# Shaping an antibody Fv against an ArsR/SmtB family transcription factor

The target is an ArsR/SmtB family transcription factor from Pseudomonadota: MENEDAISALGALAQGTRLDTFRLLVRHEPDGLAAGDIVRQLDVPQNTLSAHLGILARAGLVRSARHSRSIIYRVDLDGLRALTLF

The starting Fv, with its heavy (H:) and light (L:) chains each numbered sequentially: VH: QVQLVQSGGEVKKPGASVKVSCKASGYTDTNYDISWVRQAPGQGLEWMGWILIEIGLTNYEQKFQGRVTMTTDTSTGTAYMELRSLTSDDTAVYYCAREPYYEDDEFHSFFLFVWGQGTTVTVSS VL: DIQLTQSPDSLAVSLGERATINCKSSQSAYDEFEGINRLAWYQQKPGQPPKLLIYWASTRASGVPDRFSGSGSGTDFTLTISSLQAEDVAVYYCQQHSKLRGTFGGGTKVDIK

Predicted starting complex, target first:
Amino acid sequence: MENEDAISALGALAQGTRLDTFRLLVRHEPDGLAAGDIVRQLDVPQNTLSAHLGILARAGLVRSARHSRSIIYRVDLDGLRALTLF
Amino acid sequence: QVQLVQSGGEVKKPGASVKVSCKASGYTDTNYDISWVRQAPGQGLEWMGWILIEIGLTNYEQKFQGRVTMTTDTSTGTAYMELRSLTSDDTAVYYCAREPYYEDDEFHSFFLFVWGQGTTVTVSS
Amino acid sequence: DIQLTQSPDSLAVSLGERATINCKSSQSAYDEFEGINRLAWYQQKPGQPPKLLIYWASTRASGVPDRFSGSGSGTDFTLTISSLQAEDVAVYYCQQHSKLRGTFGGGTKVDIK
Repeated sequence: MENEDAISALGALAQGTRLDTFRLLVRHEPDGLAAGDIVRQLDVPQNTLSAHLGILARAGLVRSARHSRSIIYRVDLDGLRALTLF
Repeated sequence: QVQLVQSGGEVKKPGASVKVSCKASGYTDTNYDISWVRQAPGQGLEWMGWILIEIGLTNYEQKFQGRVTMTTDTSTGTAYMELRSLTSDDTAVYYCAREPYYEDDEFHSFFLFVWGQGTTVTVSS
Repeated sequence: DIQLTQSPDSLAVSLGERATINCKSSQSAYDEFEGINRLAWYQQKPGQPPKLLIYWASTRASGVPDRFSGSGSGTDFTLTISSLQAEDVAVYYCQQHSKLRGTFGGGTKVDIK
């Protein structure tokens, strides 16, 4: 369970934009970022970022929640913890 | 209107392998996952794992790790689940299923909104 | 590991009467960040795949009749069929999604008395 989850997480991080996105979100804990802010800071197309955020979320590394009219993305601390204990 | 169409039922001997296919029809986004769930006769539902179609990323339940391989053919939108070293305990109906695609990129859950018709695998000597 | 316990294992209910199914989790299904309970209910009729009825503990899936409702939070959840119809004879499963996987309850068989 724990090893398989860590392997899935590492697979999700094995792409430049996904790694950069994850590292950016770590730096913005605990507030997180809206997708538009991530697009602006990483200079990637929004549709490309949305696909990458979906992959990171499925692997348990990123979570989102609606705050007012925006969706805020944050690191999933359980996923980060699984990587550090791996 | 999305449907998941699975390959036909199979009869296998102990020690053999089975590979079940699951193909989405009635177009949908390619950025989704397929979960595999099985059900032994008279028993409940058992989660096996999932695969992200677009990149082939997988996560297997520990009970099946080492015996299961999930793969994808992104050109056809087909997911595959192969279970090796079969025993009579593997006799079950095998389902593929997927969650609804998110509106506005919300990542809410892994609810299984669309299910395939099931593939019966019988393992007997 | 999450464990879901459904009760009862089976019940028989007269046509038009209320059926109540419980699901209890060993770990809270409440997601504080998203503000939702990650708990779903499925209906499975003989010879058919499961069908999603309820998600987020209380939200009916598209096309599900009003007589089906879900309630509860945290570790205790209930599926209610307010007026049982003949077509509701099935096995019902709860499912909790946490992190990377979904756990199913053992099922509750509903029959007509």

All structures and effects on binding described here are computed predictions, not laboratory measurements.

## 1. L:L100I

L:L100, in CDR-L3, rests against target D5 and A59. What does L:L100I do to recognition of the target?

Predicted recognition looks essentially the same, so the starting design remains the current lead. Isoleucine keeps both contacts, reaches target G60 and makes a backbone hydrogen bond to target R58, while H:D33 and H:F107 lose some packing. The gains and losses may cancel.

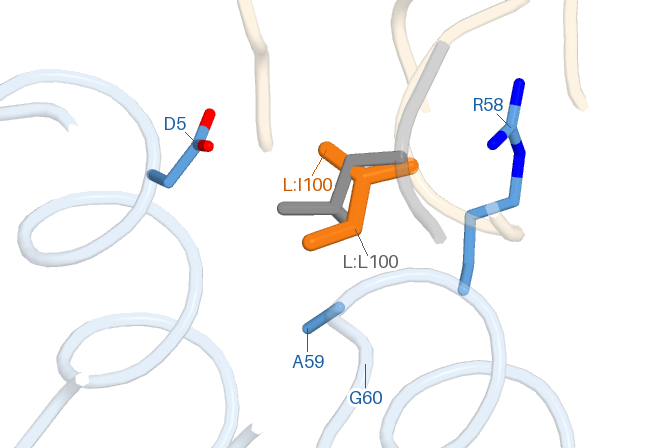
L:L100I, with the old side chain in grey, the new one in orange and target D5, R58, A59 and G60 in blue. Each close-up shows one of several predicted models, with close polar atoms joined by dashes; the text follows the consensus of the predictions, so the two can differ.

## 2. H:L52I

H:L52, in CDR-H2, touches target I55. Does the H:L52I variant bind more tightly than the current lead?

Yes, it is predicted to, and it becomes the current lead. Isoleucine touches both I55 and R58 of the target, although H:F107 loses target A57. Branching closer to the backbone probably helps it meet the hydrocarbon stem of that arginine.

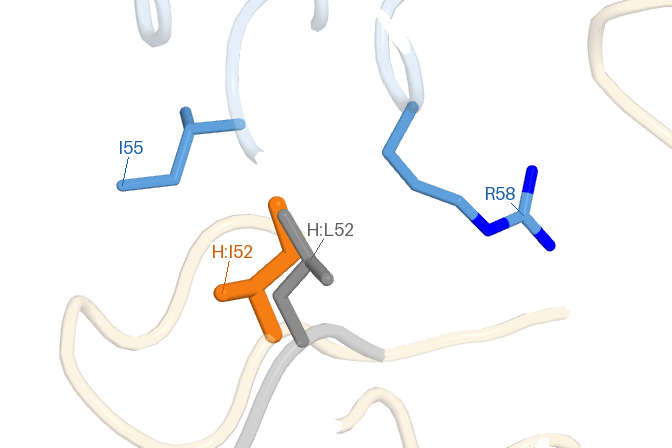
H:L52I beside target I55 and R58.

## 3. L:L100K

Suppose the current lead acquires L:L100K, replacing the leucine that lies against target D5 and A59. Which way does binding move?

Sharply downward, in the prediction, and the change is dropped. The binder can no longer be placed on the target with confidence. Lysine might seem a natural partner for D5, but perhaps this site needs a compact nonpolar group more than a charge.

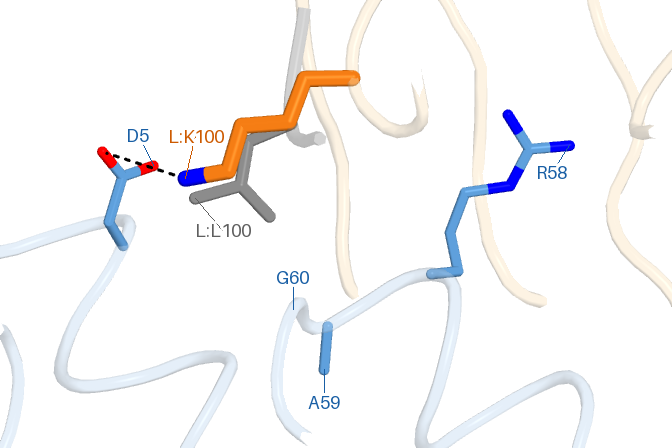
L:L100K with target D5, R58, A59 and G60.

## 4. H:W50F/L:L100I

H:W50, in CDR-H2, lies against target R58, and L:L100 against target D5 and A59. Does H:W50F/L:L100I favour binding or disfavour it?

It disfavours predicted binding, so neither change is kept. Both new residues retain the old partners, leaving the decline unexplained by contacts. Since L:L100I alone is neutral in design 1, suspicion falls on the smaller ring of H:F50, which may cover the arginine less well.

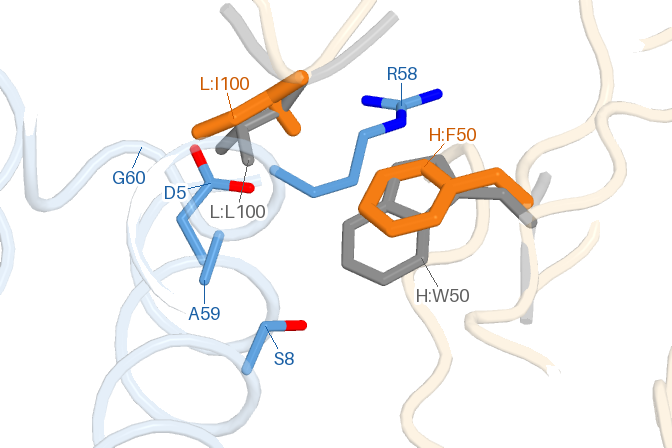
H:W50F/L:L100I with target D5, S8, R58, A59 and G60.

## 5. H:T58H

H:T58, in CDR-H2, hydrogen-bonds through its backbone to target S8. How does H:T58H affect recognition?

Modelled recognition is about the same, and the current lead stands. Histidine makes the same bond, and elsewhere H:F107 picks up target S64. A contact made by the backbone plausibly depends little on which side chain is attached.

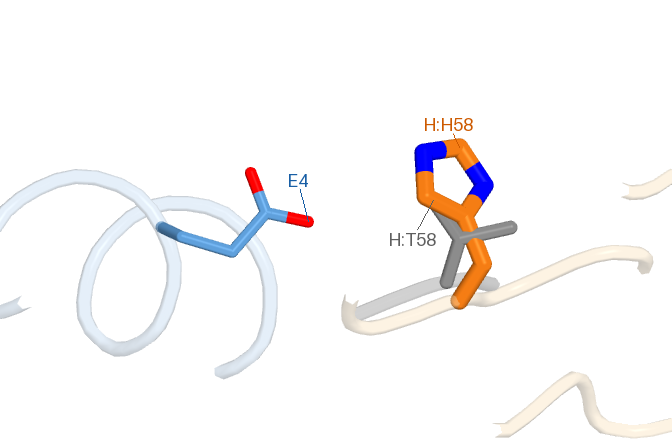
H:T58H near target E4.

## 6. H:F107I/H:H108F

In the current lead, neither H:F107 nor H:H108 of CDR-H3 touches the target consistently. Does the H:F107I/H:H108F variant bind more tightly?

Yes, computed binding is tighter, and both changes join the current lead. H:I107 meets target A65 and I71, while H:F108 settles against target L53, G54, A57 and Y73. New hydrogen bonds link H:D104, H:D105 and L:E34 to target S50, R66 and S64, respectively.

H:F108 occupies the patch that H:F107 touches in the starting design. The ring may sit better one position along, though the gain belongs to the pair.

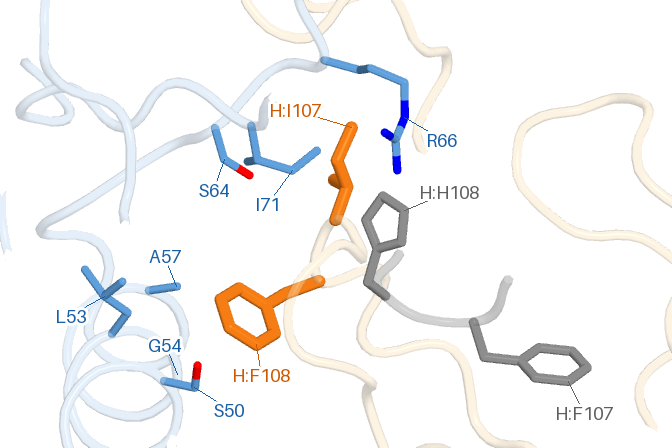
H:F107I/H:H108F among target S50, L53, G54, A57, S64, R66 and I71.

## 7. L:F33Q/L:R101K

L:F33, in CDR-L1, covers target R63, S64, A65, I72 and R74. L:R101, in CDR-L3, touches target M1 and forms a salt bridge with target D5. If the current lead acquires L:F33Q/L:R101K, where does binding go?

Far downward, by prediction, so the pair is set aside. Glutamine hydrogen-bonds to target R63 and the backbone of V75 and L77, but leaves most of the ring's patch. Lysine finds no lasting partner. The new polar contacts apparently cannot repay the combined loss of packing and a salt bridge.

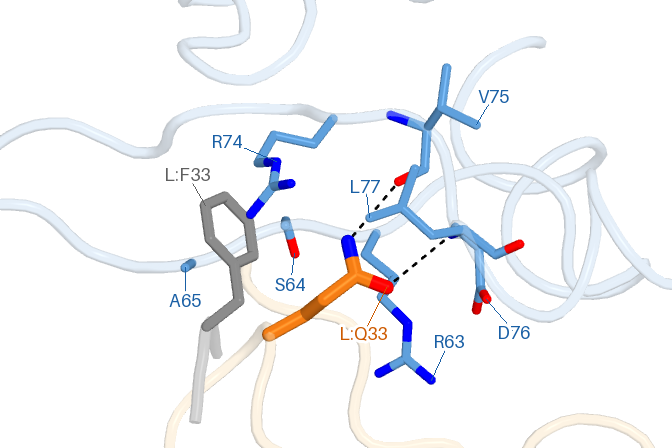
L:F33Q with target R63, S64, A65, R74, V75 and L77.

## 8. H:I52L/L:F33L

H:I52 touches target I55 and R58, while L:F33 spans target R63 to A65, I72 and R74. Does H:I52L/L:F33L favour binding or disfavour it?

It strongly disfavours modelled binding and is not adopted. H:L52 keeps both partners, but L:L33 loses target S64 and I72. Leucine may be too small to cover these strands. The pair also undoes the helpful change from design 2, so both changes could contribute.

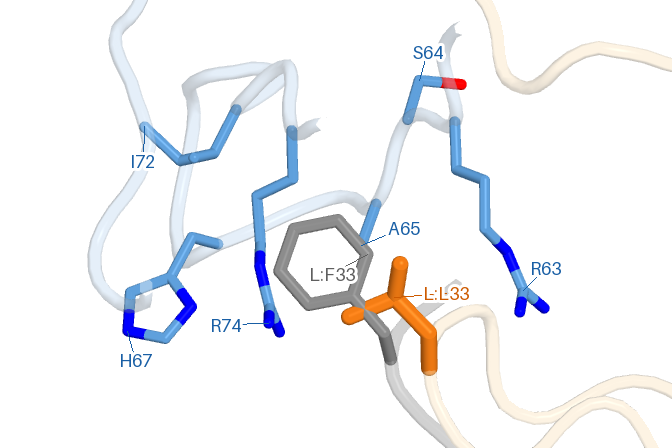
L:F33L with target R63, S64, A65, I72 and R74.

## 9. H:I107L/L:D31M

H:I107 contacts target A65 and I71, and L:D31, in CDR-L1, forms a salt bridge with target R63. What happens to recognition with H:I107L/L:D31M?

It is expected to stay about level, and the current lead is retained. Leucine keeps both contacts and adds target S64, whereas methionine makes no consistent contact. L:E34 gives up its hydrogen bond to target S64 and pairs with R63, which may make up for the missing aspartate.

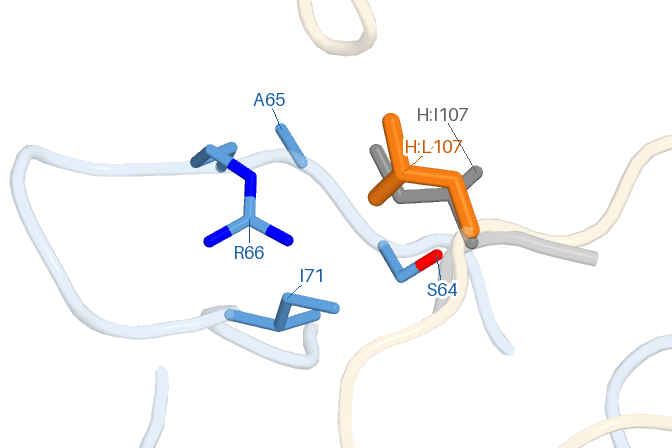
H:I107L beside target S64, A65, R66 and I71.

## 10. H:N31G/H:L57F

H:N31, in CDR-H1, touches target A51, and H:L57, in CDR-H2, sits against target S8, G11 and A12. Does the H:N31G/H:L57F variant bind more tightly than the current lead?

No, predicted binding is much weaker, and the pair is discarded. No reliable bound arrangement emerges, so contacts cannot explain the loss. Phenylalanine could crowd the target helix, glycine could loosen its own loop, or both.

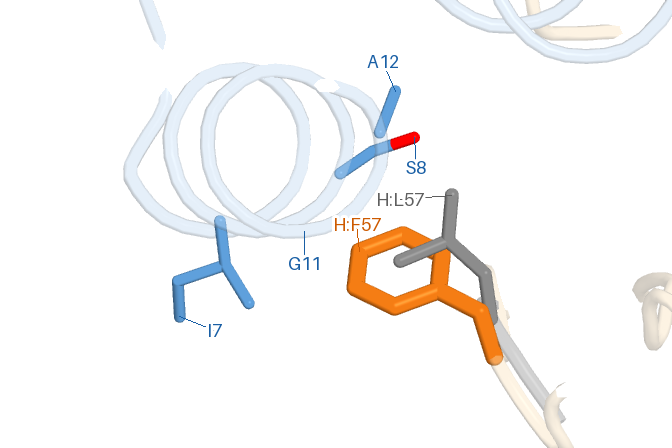
H:L57F with target I7, S8, G11 and A12.

## 11. H:I55F

H:I55, in CDR-H2, leans on the target's own I55. If the current lead takes on H:I55F, which direction does binding move?

Steeply downward, as computed, so isoleucine stays. Phenylalanine still touches target I55, and L:H97 even gains a hydrogen bond to target R58. These contacts do not account for the drop, but a broad, flat ring may fit here less well than a smaller branched chain.

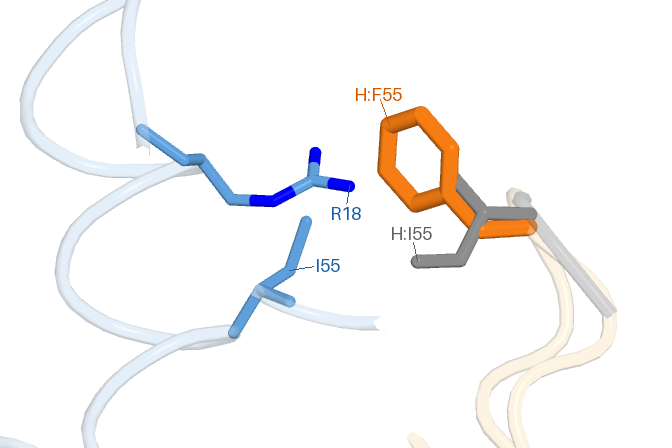
H:I55F beside target R18 and I55.

## 12. H:D33I/L:E34Q

H:D33, in CDR-H1, lies against target R58 and forms a salt bridge with it. L:E34, in CDR-L1, touches target R63 and S64, hydrogen-bonding to the latter's backbone. Does H:D33I/L:E34Q favour binding or disfavour it?

It is predicted to disfavour binding, and the current lead holds. Isoleucine touches R58 but cannot pair with its charge, and glutamine keeps only the hydrogen bond. Other contacts shift, including a new salt bridge from L:K99 to target D78. Losing an acid beside R58 is a plausible cause, though it is not tested alone.

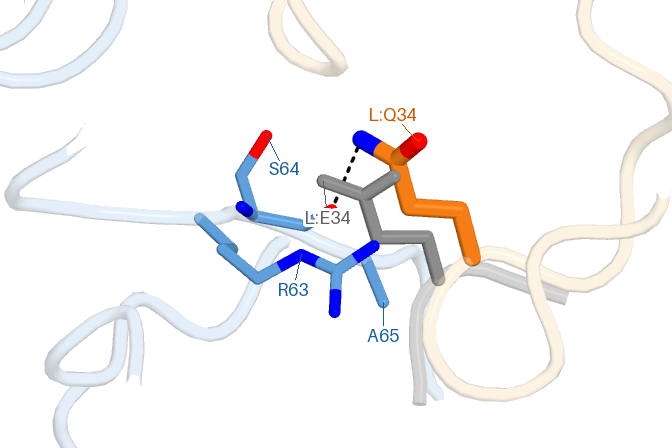
L:E34Q with target R63, S64 and A65.

## 13. H:I52F/L:L100Y

H:I52 meets target I55 and R58, and L:L100 meets target D5 and A59. How does recognition respond to H:I52F/L:L100Y?

Predicted recognition suffers, so neither change goes forward. Phenylalanine adds target G54, but tyrosine loses target A59, and L:D1 comes close to the similarly charged target E2. One or both rings may be bulky enough to nudge the binder into a poorer fit.

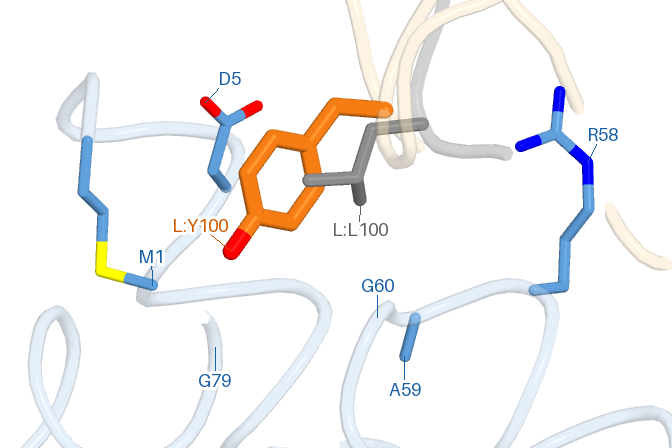
L:L100Y with target M1, D5, R58, A59 and G60.

## 14. L:E34S/L:S98R

L:E34 contacts target R63 and S64, while L:S98, in CDR-L3, has no regular partner. Does the L:E34S/L:S98R variant bind more tightly?

Yes, modelled binding is tighter, and this design becomes the current lead. Serine only grazes target S64 and A65, while arginine forms a salt bridge with target D78 despite lying near the positive target R63. CDR-H3 trades its hydrogen bonds to target S50 and R66 for new contacts with G54, S64 and I71. The added charge pair and the loop's adjustment may both help, but the two changes cannot be credited separately.

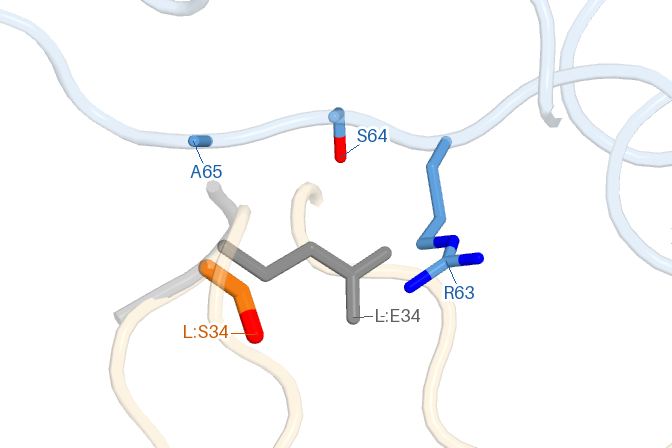
L:E34S with target R63, S64 and A65.

## 15. H:I52L/H:F108S

H:I52 touches target I55 and R58, and H:F108 covers target L53, G54, A57, S64 and Y73. Were the current lead to acquire H:I52L/H:F108S, which way would binding move?

A long way down, according to the prediction, and the pair is rejected. Leucine keeps both partners, but serine holds none, and H:I107 reaches over to target Y73. Removing the ring probably leaves its patch poorly filled, although reversing design 2 may add to the cost.

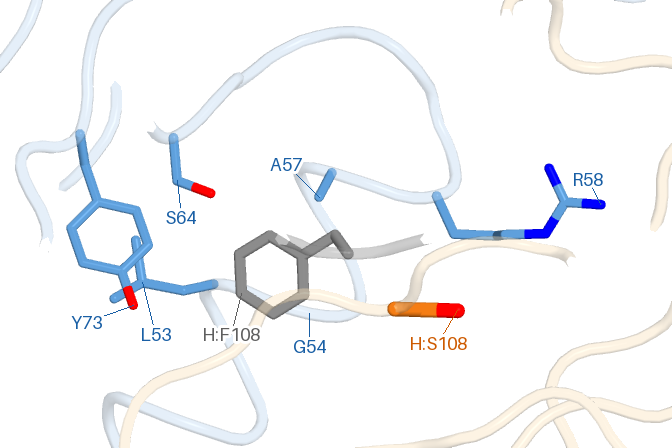
H:F108S with target L53, G54, A57, R58, S64 and Y73.

## 16. H:L57S

H:L57 nestles against target S8, G11 and A12. Does H:L57S favour binding or disfavour it?

It disfavours computed binding, so leucine remains. Serine merely brushes S8 and G11, and a new contact between H:E54 and target I55 does not compensate. The small residues on this helix face probably leave a shallow hollow that leucine fills and serine cannot.

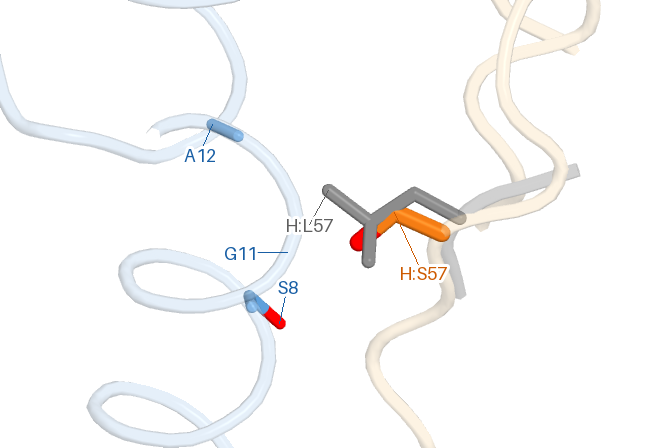
H:L57S beside target S8, G11 and A12.

## What this target wants from a binder

The best design overall is design 14, carrying H:L52I/H:F107I/H:H108F/L:E34S/L:S98R. It is predicted to bind far better than the starting Fv, with a confidently modelled interface.

Its sequence is: VH: QVQLVQSGGEVKKPGASVKVSCKASGYTDTNYDISWVRQAPGQGLEWMGWIIIEIGLTNYEQKFQGRVTMTTDTSTGTAYMELRSLTSDDTAVYYCAREPYYEDDEIFSFFLFVWGQGTTVTVSS VL: DIQLTQSPDSLAVSLGERATINCKSSQSAYDEFSGINRLAWYQQKPGQPPKLLIYWASTRASGVPDRFSGSGSGTDFTLTISSLQAEDVAVYYCQQHRKLRGTFGGGTKVDIK

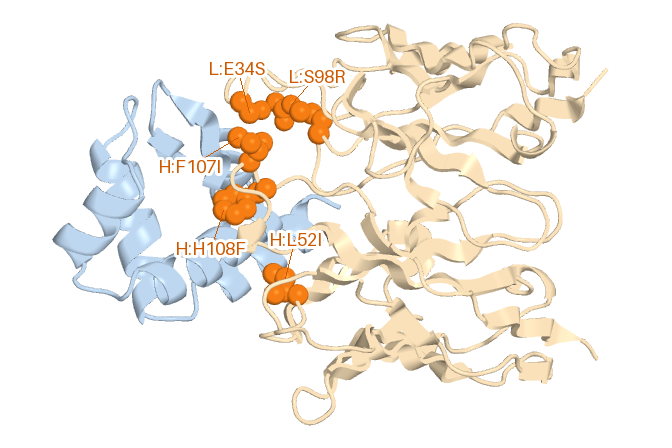
The final complex, with the target in pale blue, the binder in pale orange and side chains that differ from the start as orange spheres.

The predictions favour surrounding target R58 with acids at H:D33 and H:E99 and aromatic rings at H:W50 and H:F110. Beside them, the branched side chains of H:I52 and H:I55 suit target I55. Rings are also favoured at H:F108, over target L53, G54, A57 and Y73, and at L:F33, across the strands bearing target R63 and R74, though that evidence comes from paired changes.

Medium-sized aliphatic residues suit H:L57 on the target helix from S8 to A12, H:I107 at target A65, and L:L100 by target D5 and A59. Positive charges at L:R98 and L:K99 complement target D78. The salt bridge from L:D31 to target R63 seems dispensable when another acid can step in, and H:T58, which bonds through its backbone, tolerates histidine.

The predictions argue against lysine at L:100, phenylalanine at H:55 and serine at H:57. Less directly, they discourage shrinking the aromatic contacts, removing the acid at H:33, or placing rings at H:52, H:57 and L:100.